Designing an antibody Fv against a putative Fis-like DNA-binding protein

The target is a putative Fis-like DNA-binding protein from Gammaproteobacteria.

Target sequence: MNAKVTPIIAGDTSGSEATRLKQCVREELDNYFATLDGEQPCDLHKLVMCEVEEALIRYLMEYCQENQSRVAAYLGLNRGTLRKRLMDYSISAS

Starting Fv, numbered sequentially along each chain: VH: EVQLVESGGGLVQPGGSLRLSCAASGFTFNRYRIHWVRQAPGKGLEWVASILSRIDSSYYADSVKGRFTISADTSKNTAYLQMNSLRAEDTAVYYCARAPDDFLGPPKHGLDYWGQGTLVTVSS VL: DIQMTQSPSSLSASVGDRVTITCRASQSISNRLAWYQQKPGKAPKLLIYSASTLQSGVPSRFSGSRSGTDFTLTISSLQPEDFATYYCQQYFSVSWTFGQGTKVEIK

Computed backbone of the complex, before any changes:
Amino acid sequence: MNAKVTPIIAGDTSGSEATRLKQCVREELDNYFATLDGEQPCDLHKLVMCEVEEALIRYLMEYCQENQSRVAAYLGLNRGTLRKRLMDYSISAS
Amino acid sequence: EVQLVESGGGLVQPGGSLRLSCAASGFTFNRYRIHWVRQAPGKGLEWVASILSRIDSSYYADSVKGRFTISADTSKNTAYLQMNSLRAEDTAVYYCARAPDDFLGPPKHGLDYWGQGTLVTVSS
Amino acid sequence: DIQMTQSPSSLSASVGDRVTITCRASQSISNRLAWYQQKPGKAPKLLIYSASTLQSGVPSRFSGSRSGTDFTLTISSLQPEDFATYYCQQYFSVSWTFGQGTKVEIK
């Protein structure tokens, strides 16, 4: 049986067009650019997208009790792609 | 304890190939950028390449671009340096070292742990 | 590439001396500079990062400073175990570079 997934939707968006997830990305990028002192940004797409993807996969691995077939199905990924991501993120299946 | 152990060094002829390994333990492999740094006999340190396996991000020194390939197998906590078209000037001790990878931040740290190195000799 | 120019290339000193090694970057690198110590036959050891932050376990006689693109490693009172080669290294760009090294020898 699947555990319930909590939606990622800001509770009050009346003064903003951004979801809570979009707001978090903006805040992290604001902090990132504030810490630069002349460095050229690099890898931003991979850094942000991989951070979100790892969090998503870790959540679903717990939710599905490490059933990789079910996690792959919920993510819309094939098993091979999921397995590569698990290795890349050092997510162990116990 | 943090350990980095290089292997795969040896004697090879010019134009030959060799693959070095860096076996890592004692830390979360994908939270660190793995670097190769070489030192020719009696010479200084030269940065060669780096990889962050978590995002499949690799960088190379100009002197090795097109000839060397850095890769990693996170399931084995191991980084590799495939060296092709070897030249006499590639003769060096090759060190593996790590630096922390901060999410969305400039690098804040140098190479905090180093292996003991593996010798590559390119000679006819 | 960012060039790192160390001086001197070598120096002779006695135990107890104050030793100063400088490193100049070919462009601004912020504080993204590290210092390493290397003894013969051994891997380098990180001493200082962020120009002036001492790595854990490194004696307080080592210090680093920055003035613009000029960086200085100082050993306030040289000890017998400090005879080694010292390298600066920038980590500002994705292509990291080292200075050519400074050998500190017994006078």
């Amino acid at each position: 049986m699947n555990a319930k997934v909590t939606p990622i939707i800001a509770g009050d968006t009346s003064g903003s067009e951004a979801t809570r997830l979009k707001q978090c990305v903006r805040e992290e990028l604001d902090n990132y650019f504030a810490t630069l002192d002349g460095e050229q940004p690099c890898d931003l797409h991979k850094l942000v997208m991989c951070e979100v993807e790892e969090a998503l996969i870790r959540y679903l691995m717990e939710y599905c009790q490490e059933n990789q077939s079910r996690v792959a199905a919920y993510l819309g990924l094939n098993r091979g792609t999921l397995r590569k991501r698990l290795m890349d993120y050092s997510i162990s299946a116990s | 304890e943090v350990q980095l152990v290089e292997s795969g060094g040896g004697l090879v002829q010019p134009g030959g190939s060799l693959r070095l390994s860096c076996a890592a333990s004692g830390f979360t492999f994908n939270r660190y950028r793995i670097h190769w740094v070489r030192q020719a006999p009696g010479k200084g340190l030269e940065w060669v390449a780096s990889i962050l396996s978590r995002i499949d991000s690799s960088y190379y020194a100009d002197s090795v671009k097109g000839r060397f390939t850095i890769s990693a197998d996170t399931s084995k906590n191991t980084a590799y340096l495939q060296m092709n078209s070897l030249r006499a000037e590639d003769t060096a001790v090759y060190y593996c070292a790590r630096a922390p990878d901060d999410f969305l931040g400039p690098p804040k740290h140098g190479l905090d742990y180093w292996g003991q190195g593996t010798l590559v000799t390119v000679s006819s | 590439d960012i060039q790192m120019t160390q001086s001197p290339s070598s120096l002779s000193a006695s135990v107890g001396d104050r030793v100063t090694i400088t490193c100049r970057a070919s462009q601004s690198i912020s504080n993204r500079l590290a210092w390493y110590q290397q003894k013969p036959g051994k891997a380098p050891k990180l001493l200082i990062y962020s120009a002036s932050t001492l790595q854990s376990g490194v004696p307080s006689r080592f210090s680093g400073s920055r003035s613009g693109t000029d960086f200085t490693l100082t050993i306030s009172s040289l000890q017998p175990e400090d005879f080694a080669t010292y390298y600066c290294q920038q980590y500002f760009s994705v292509s990291w570079t080292f200075g050519q090294g400074t050998k500190v020898e017994i006078k």

All structures and outcomes here are computed predictions, and none has been tested at the bench.

The first variant pairs heavy-chain Ser57→His with light-chain Phe92→Gln, and is predicted to be strongly deleterious. In the starting design, our baseline, Ser57 in CDR-H2 hydrogen-bonds to target Asp43, while Phe92 in CDR-L3 rests against target Gly38 and Glu39. The variant cannot be placed reliably on the target, and neither change can be blamed alone.

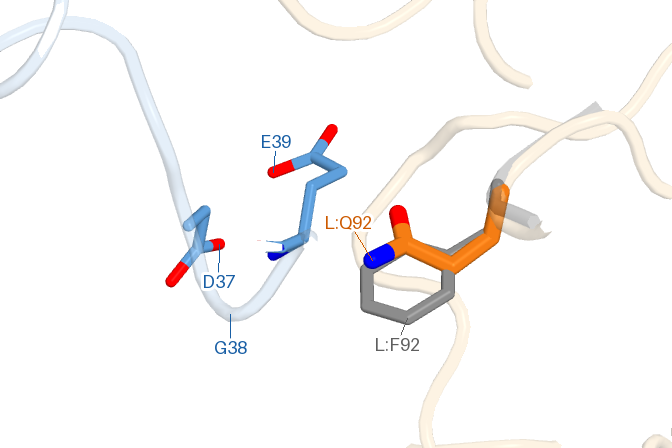
Light-chain Phe92→Gln, overlaid on the baseline pose, with the old side chain in gray, the new one in orange, and target Asp37, Gly38 and Glu39 in blue. The close-ups each come from a single predicted structure, whose polar contacts are dashed; the text counts only contacts that most of the models share.

Heavy-chain Ser57→Lys with heavy-chain Asp101→Phe is predicted to be beneficial. Lys57 turns the hydrogen bond to target Asp43 into a salt bridge, while heavy-chain Arg33 loses its own bridge to that residue. In CDR-H3, Asp101 had no stable contact, but Phe101 reaches target Leu47. Charge pairing, hydrophobic contact or both could explain the gain. Both changes enter the baseline.

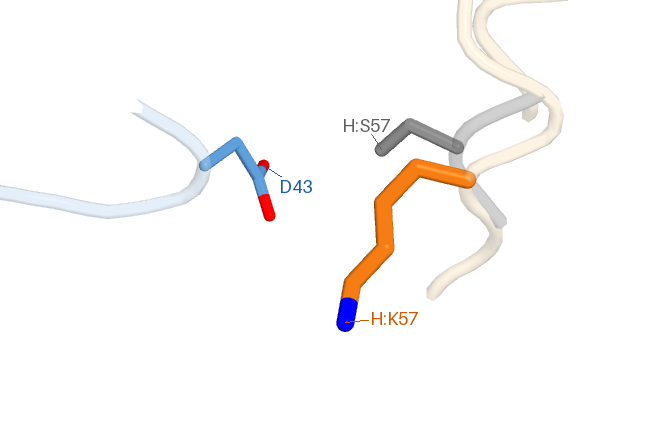
Heavy-chain Ser57→Lys beside target Asp43.

Light-chain Arg32→Ile and Phe92→Met together are far inferior by the score. Arg32 in CDR-L1 forms a salt bridge with target Glu39 and a hydrogen bond to the backbone of target Thr35. Isoleucine can make neither, and methionine lacks the flat ring of Phe92. Either loss may matter, but no dependable pose emerges.

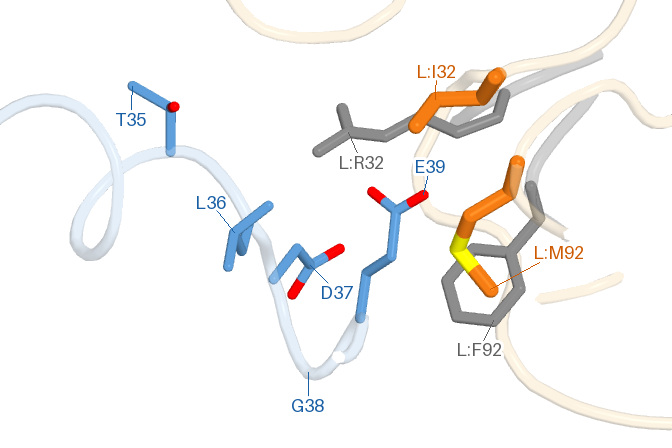
Light-chain Arg32→Ile and Phe92→Met alongside target Thr35 through Glu39.

Combining heavy-chain Arg31→Thr and Leu104→Gly is predicted to be highly deleterious. Threonine cannot keep the salt bridge from Arg31 in CDR-H1 to target Glu51. Glycine removes the CDR-H3 side chain that sits among target Glu28, Tyr32, Leu47 and Val48, and may also loosen the loop. The variant's placement is uncertain.

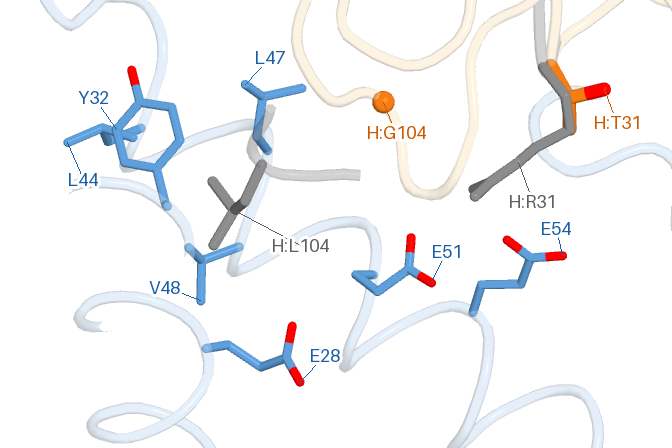
Heavy-chain Arg31→Thr and Leu104→Gly, overlaid on the baseline pose near target Glu28, Tyr32, Leu47, Val48 and Glu51.

Heavy-chain Asp102→Pro is inferior by the score. Neither residue at this CDR-H3 position holds a steady contact with the target, so the contacts do not explain the drop.

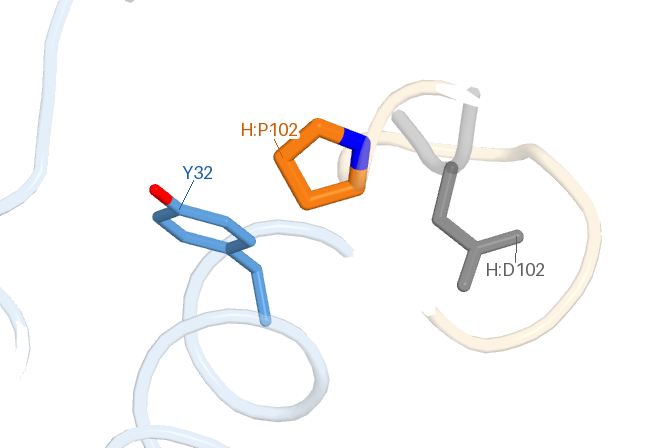
Heavy-chain Asp102→Pro near target Tyr32, with the baseline overlaid on the variant's pose.

Heavy-chain Ile55→Lys is predicted to be strongly deleterious. Ile55 in CDR-H2 nestles against target Asp43, Lys46, Leu47 and Cys50, and with lysine there is no convincing pose. A compact hydrophobic side chain probably suits this patch better than a long, flexible one that brings a positive charge near target Lys46.

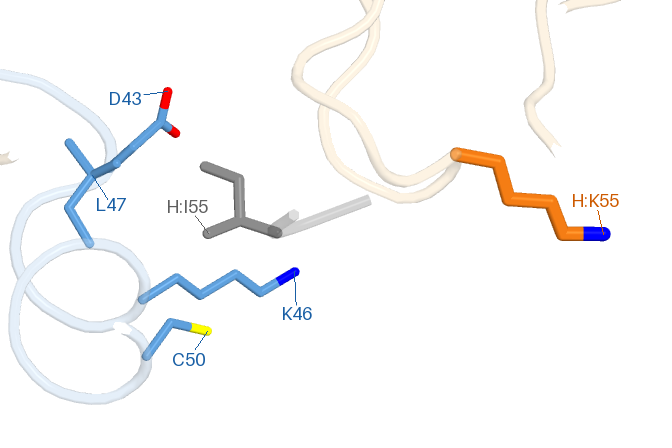
Heavy-chain Ile55→Lys, overlaid on the baseline pose beside target Asp43, Lys46, Leu47 and Cys50.

The variant with heavy-chain Lys57→His and Gly105→Tyr is far inferior by the score. Gly105 in CDR-H3 only grazes target Tyr32, whereas Tyr105 hydrogen-bonds to target Asn31 and leans on target Thr35. His57 still meets target Asp43, but a hydrogen bond replaces the salt bridge. The lost charge or the added bulk may outweigh the new contacts.

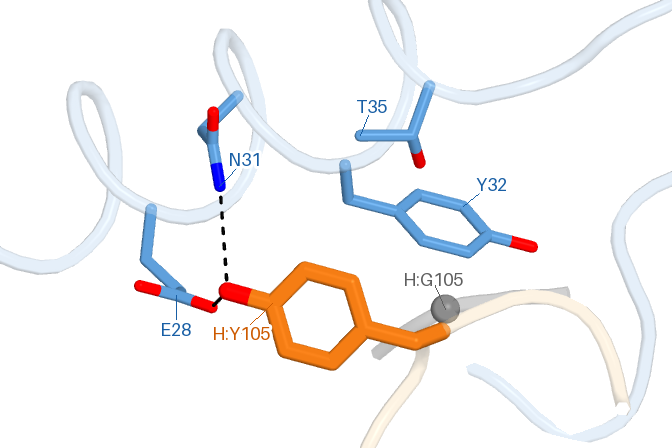
Heavy-chain Gly105→Tyr with target Glu28, Asn31, Tyr32 and Thr35.

Heavy-chain Lys57→Ser plus light-chain Phe92→Arg is predicted to be severely deleterious. The pair gives up both the salt bridge to target Asp43 and the ring against target Gly38 and Glu39, leaving no trustworthy model of the complex.

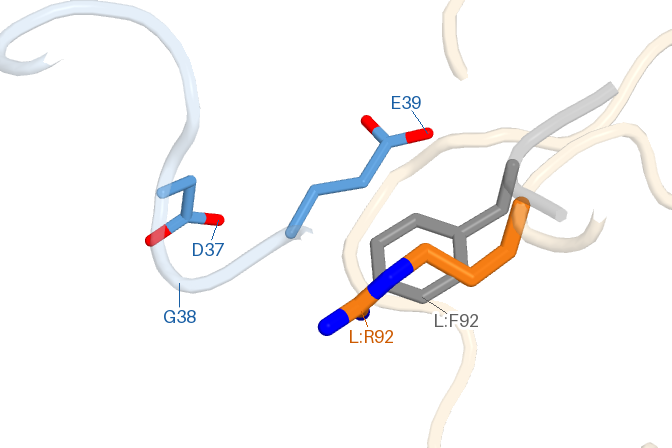
Light-chain Phe92→Arg beside target Asp37, Gly38 and Glu39.

Heavy-chain Tyr59→Phe with light-chain Phe92→Leu is also far inferior by the score. These look like conservative changes, yet the pose becomes uncertain. The first removes the CDR-H2 hydroxyl that hydrogen-bonds to target Asp43, and the second swaps a flat ring for a branched side chain.

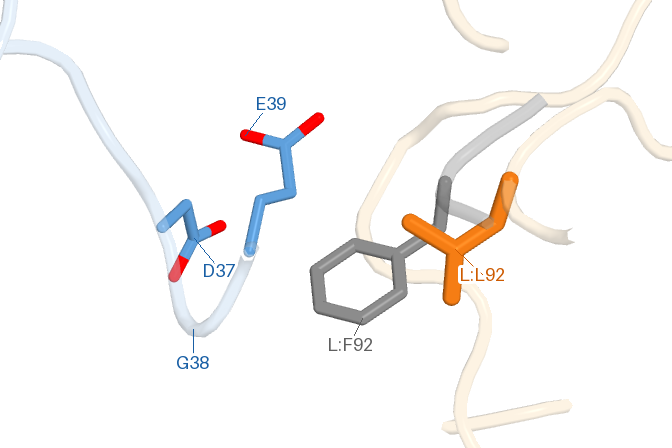
Light-chain Phe92→Leu near target Asp37, Gly38 and Glu39.

On its own, light-chain Phe92→Arg is predicted to be strongly deleterious. A positive charge might seem a good match for this acidic target loop, but Arg92 touches target Glu39 without forming a salt bridge and loses contact with target Gly38. Glycine leaves its backbone exposed, and a flat ring probably covers that surface better.

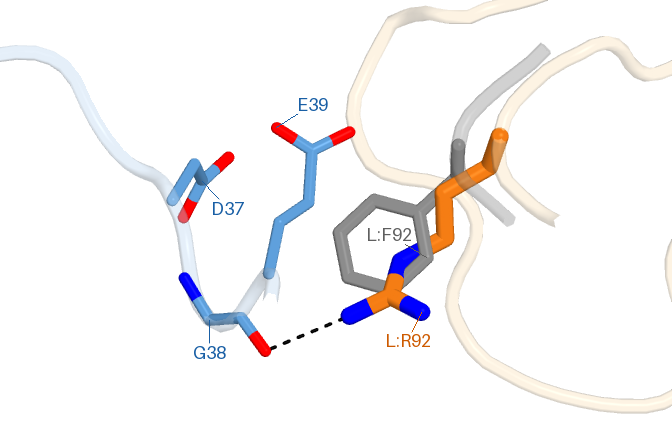
Light-chain Phe92→Arg with target residues Asp37 through Glu39.

Pairing heavy-chain Ile55→Ser with light-chain Phe92→Ile gives a variant far inferior by the score. Serine offers little to fill the space by target Lys46, Leu47 and Cys50, and isoleucine has no ring to lay on target Gly38. Without a reliable pose, both explanations remain tentative.

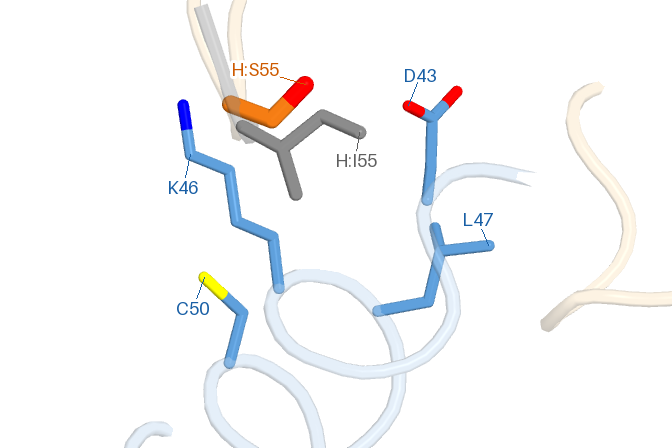
Heavy-chain Ile55→Ser, overlaid on the baseline pose beside target Asp43, Lys46, Leu47 and Cys50.

Heavy-chain Gly105→Arg is predicted to be beneficial and joins the baseline. Arg105 merely brushes target Glu28, Asn31 and Tyr32, where glycine brushed Tyr32. Nearby, heavy-chain Phe103 trades target Glu28 for Leu47, which heavy-chain Leu104 releases, and light-chain Arg32 loses its hydrogen bond to target Thr35. These contacts give no clear explanation, though extra positive charge may suit the acidic surface.

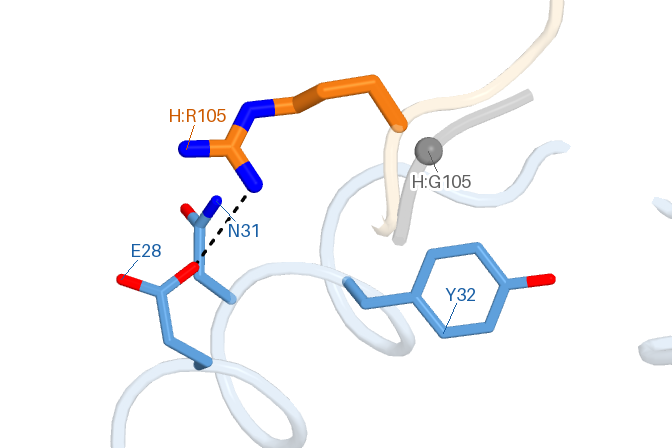
Heavy-chain Gly105→Arg near target Glu28, Asn31 and Tyr32.

Heavy-chain Asp102→Pro, now with heavy-chain Leu111→Phe, is superior by the score, and both changes are carried forward. Neither CDR-H3 position has a stable target contact before or after. Elsewhere, heavy-chain framework Thr74 gains a hydrogen bond to the backbone of target Met87 and leaves target Asp88, while heavy-chain Phe103 leaves target Leu47. An indirect effect on loop shape is plausible. Since proline alone was inferior earlier, the difference may come from Phe111, the newly present Arg105, or their combination with proline.

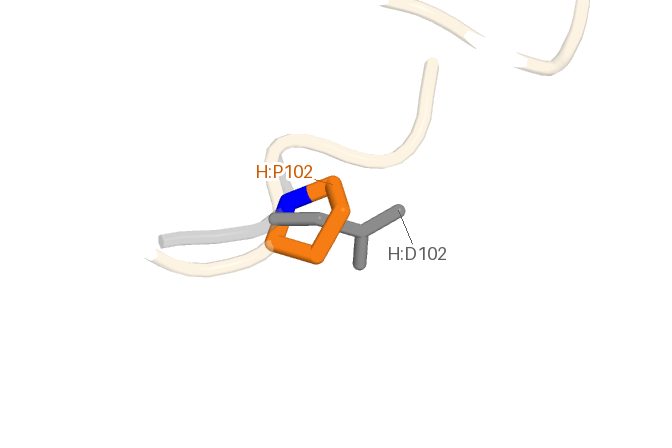
Heavy-chain Asp102→Pro, with no target residue close enough to draw.

Heavy-chain Lys57→Ser and Phe101→Tyr are together predicted to be deleterious. Tyr101 keeps the contact with target Leu47, while Ser57 returns to hydrogen-bonding with target Asp43 and heavy-chain Arg33 regains its salt bridge there. Contacts also shift around target Met87 to Ser90, including loss of the heavy-chain Thr74 hydrogen bond. Lysine may be the better partner for Asp43, but the new tyrosine hydroxyl could also be responsible.

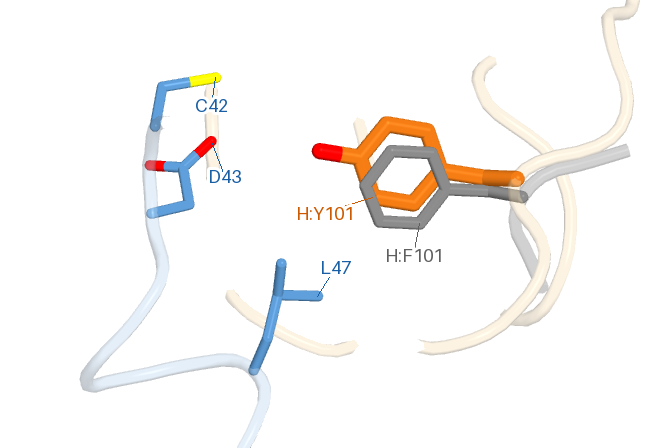
Heavy-chain Phe101→Tyr with target Cys42, Asp43 and Leu47.

Heavy-chain Arg105→Leu with light-chain Phe92→Tyr is far inferior by the score. Tyr92 keeps the ring contacts and adds hydrogen bonds to the backbone of target Asp37, Gly38 and Glu39. Leu105, however, gives up a positive charge and a glancing contact with target Tyr32. Heavy-chain Asn30 and Arg54 also lose target Ser90 and Tyr89, respectively. Added hydrogen bonds do not guarantee a better design.

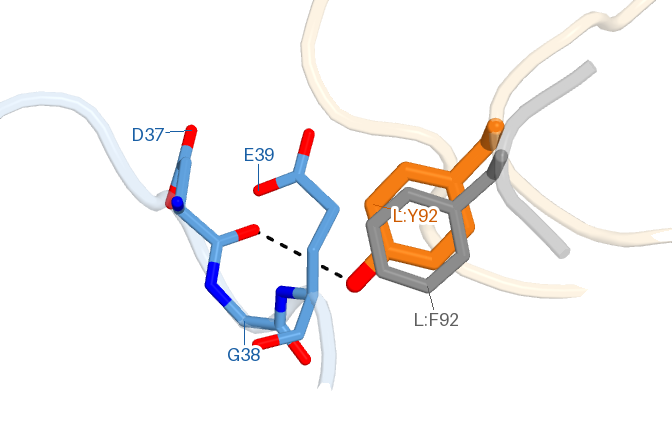
Light-chain Phe92→Tyr beside target Asp37, Gly38 and Glu39.

Light-chain Ser30→Asp and Arg32→Asn, made together, are predicted to be highly deleterious. Ser30 in CDR-L1 hydrogen-bonds to target Asp37, where an aspartate would probably be repelled, and asparagine cannot preserve the salt bridge to target Glu39. The variant has no well-defined pose.

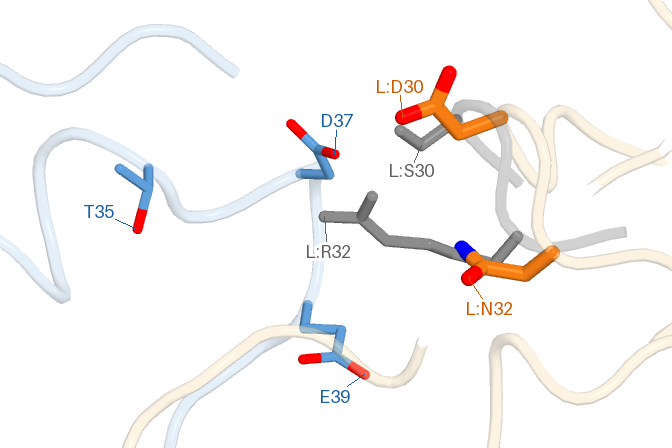
Light-chain Ser30→Asp and Arg32→Asn with target Thr35, Asp37 and Glu39.

The best design carries heavy-chain Ser57→Lys, Asp101→Phe, Asp102→Pro, Gly105→Arg and Leu111→Phe, with the light chain unchanged. It is far superior to the start by the score, and its interface is predicted with confidence.

Final sequence: VH: EVQLVESGGGLVQPGGSLRLSCAASGFTFNRYRIHWVRQAPGKGLEWVASILSRIDKSYYADSVKGRFTISADTSKNTAYLQMNSLRAEDTAVYYCARAPFPFLRPPKHGFDYWGQGTLVTVSS VL: DIQMTQSPSSLSASVGDRVTITCRASQSISNRLAWYQQKPGKAPKLLIYSASTLQSGVPSRFSGSRSGTDFTLTISSLQPEDFATYYCQQYFSVSWTFGQGTKVEIK

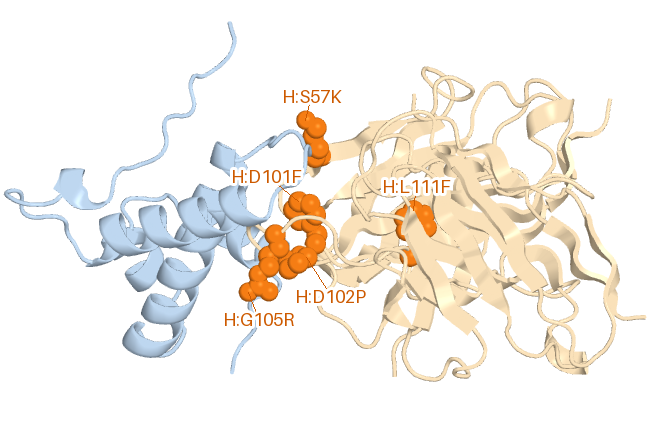
The final complex, with the target in pale blue, the binder in pale orange and the changed side chains as orange spheres.

The predictions favor a binder that meets this target's acidic residues with positive charge: heavy-chain Arg31 and Arg54 at target Glu51 and Glu54, heavy-chain Lys57 at target Asp43, and light-chain Arg32 at target Glu39. Arginine is also preferred to glycine at heavy-chain position 105, despite making little contact.

Between those charges, the models favor hydrophobic side chains against the target's helices: heavy-chain Ile55 and Phe101 at target Leu47, heavy-chain Phe103 at target Val48, and heavy-chain Leu104 at target Tyr32. Along the target loop from Asp37 to Glu39, they favor keeping the small, polar light-chain Ser30 and the flat ring of light-chain Phe92. Every variant replacing that phenylalanine fares far worse, although only arginine is tested alone.

The clearest changes to avoid are lysine at heavy-chain position 55 and arginine at light-chain position 92. Paired changes also suggest caution about removing salt bridges, stripping away heavy-chain Leu104, or placing an acid opposite target Asp37. Positive charge appears most useful where it leaves the hydrophobic contacts in place.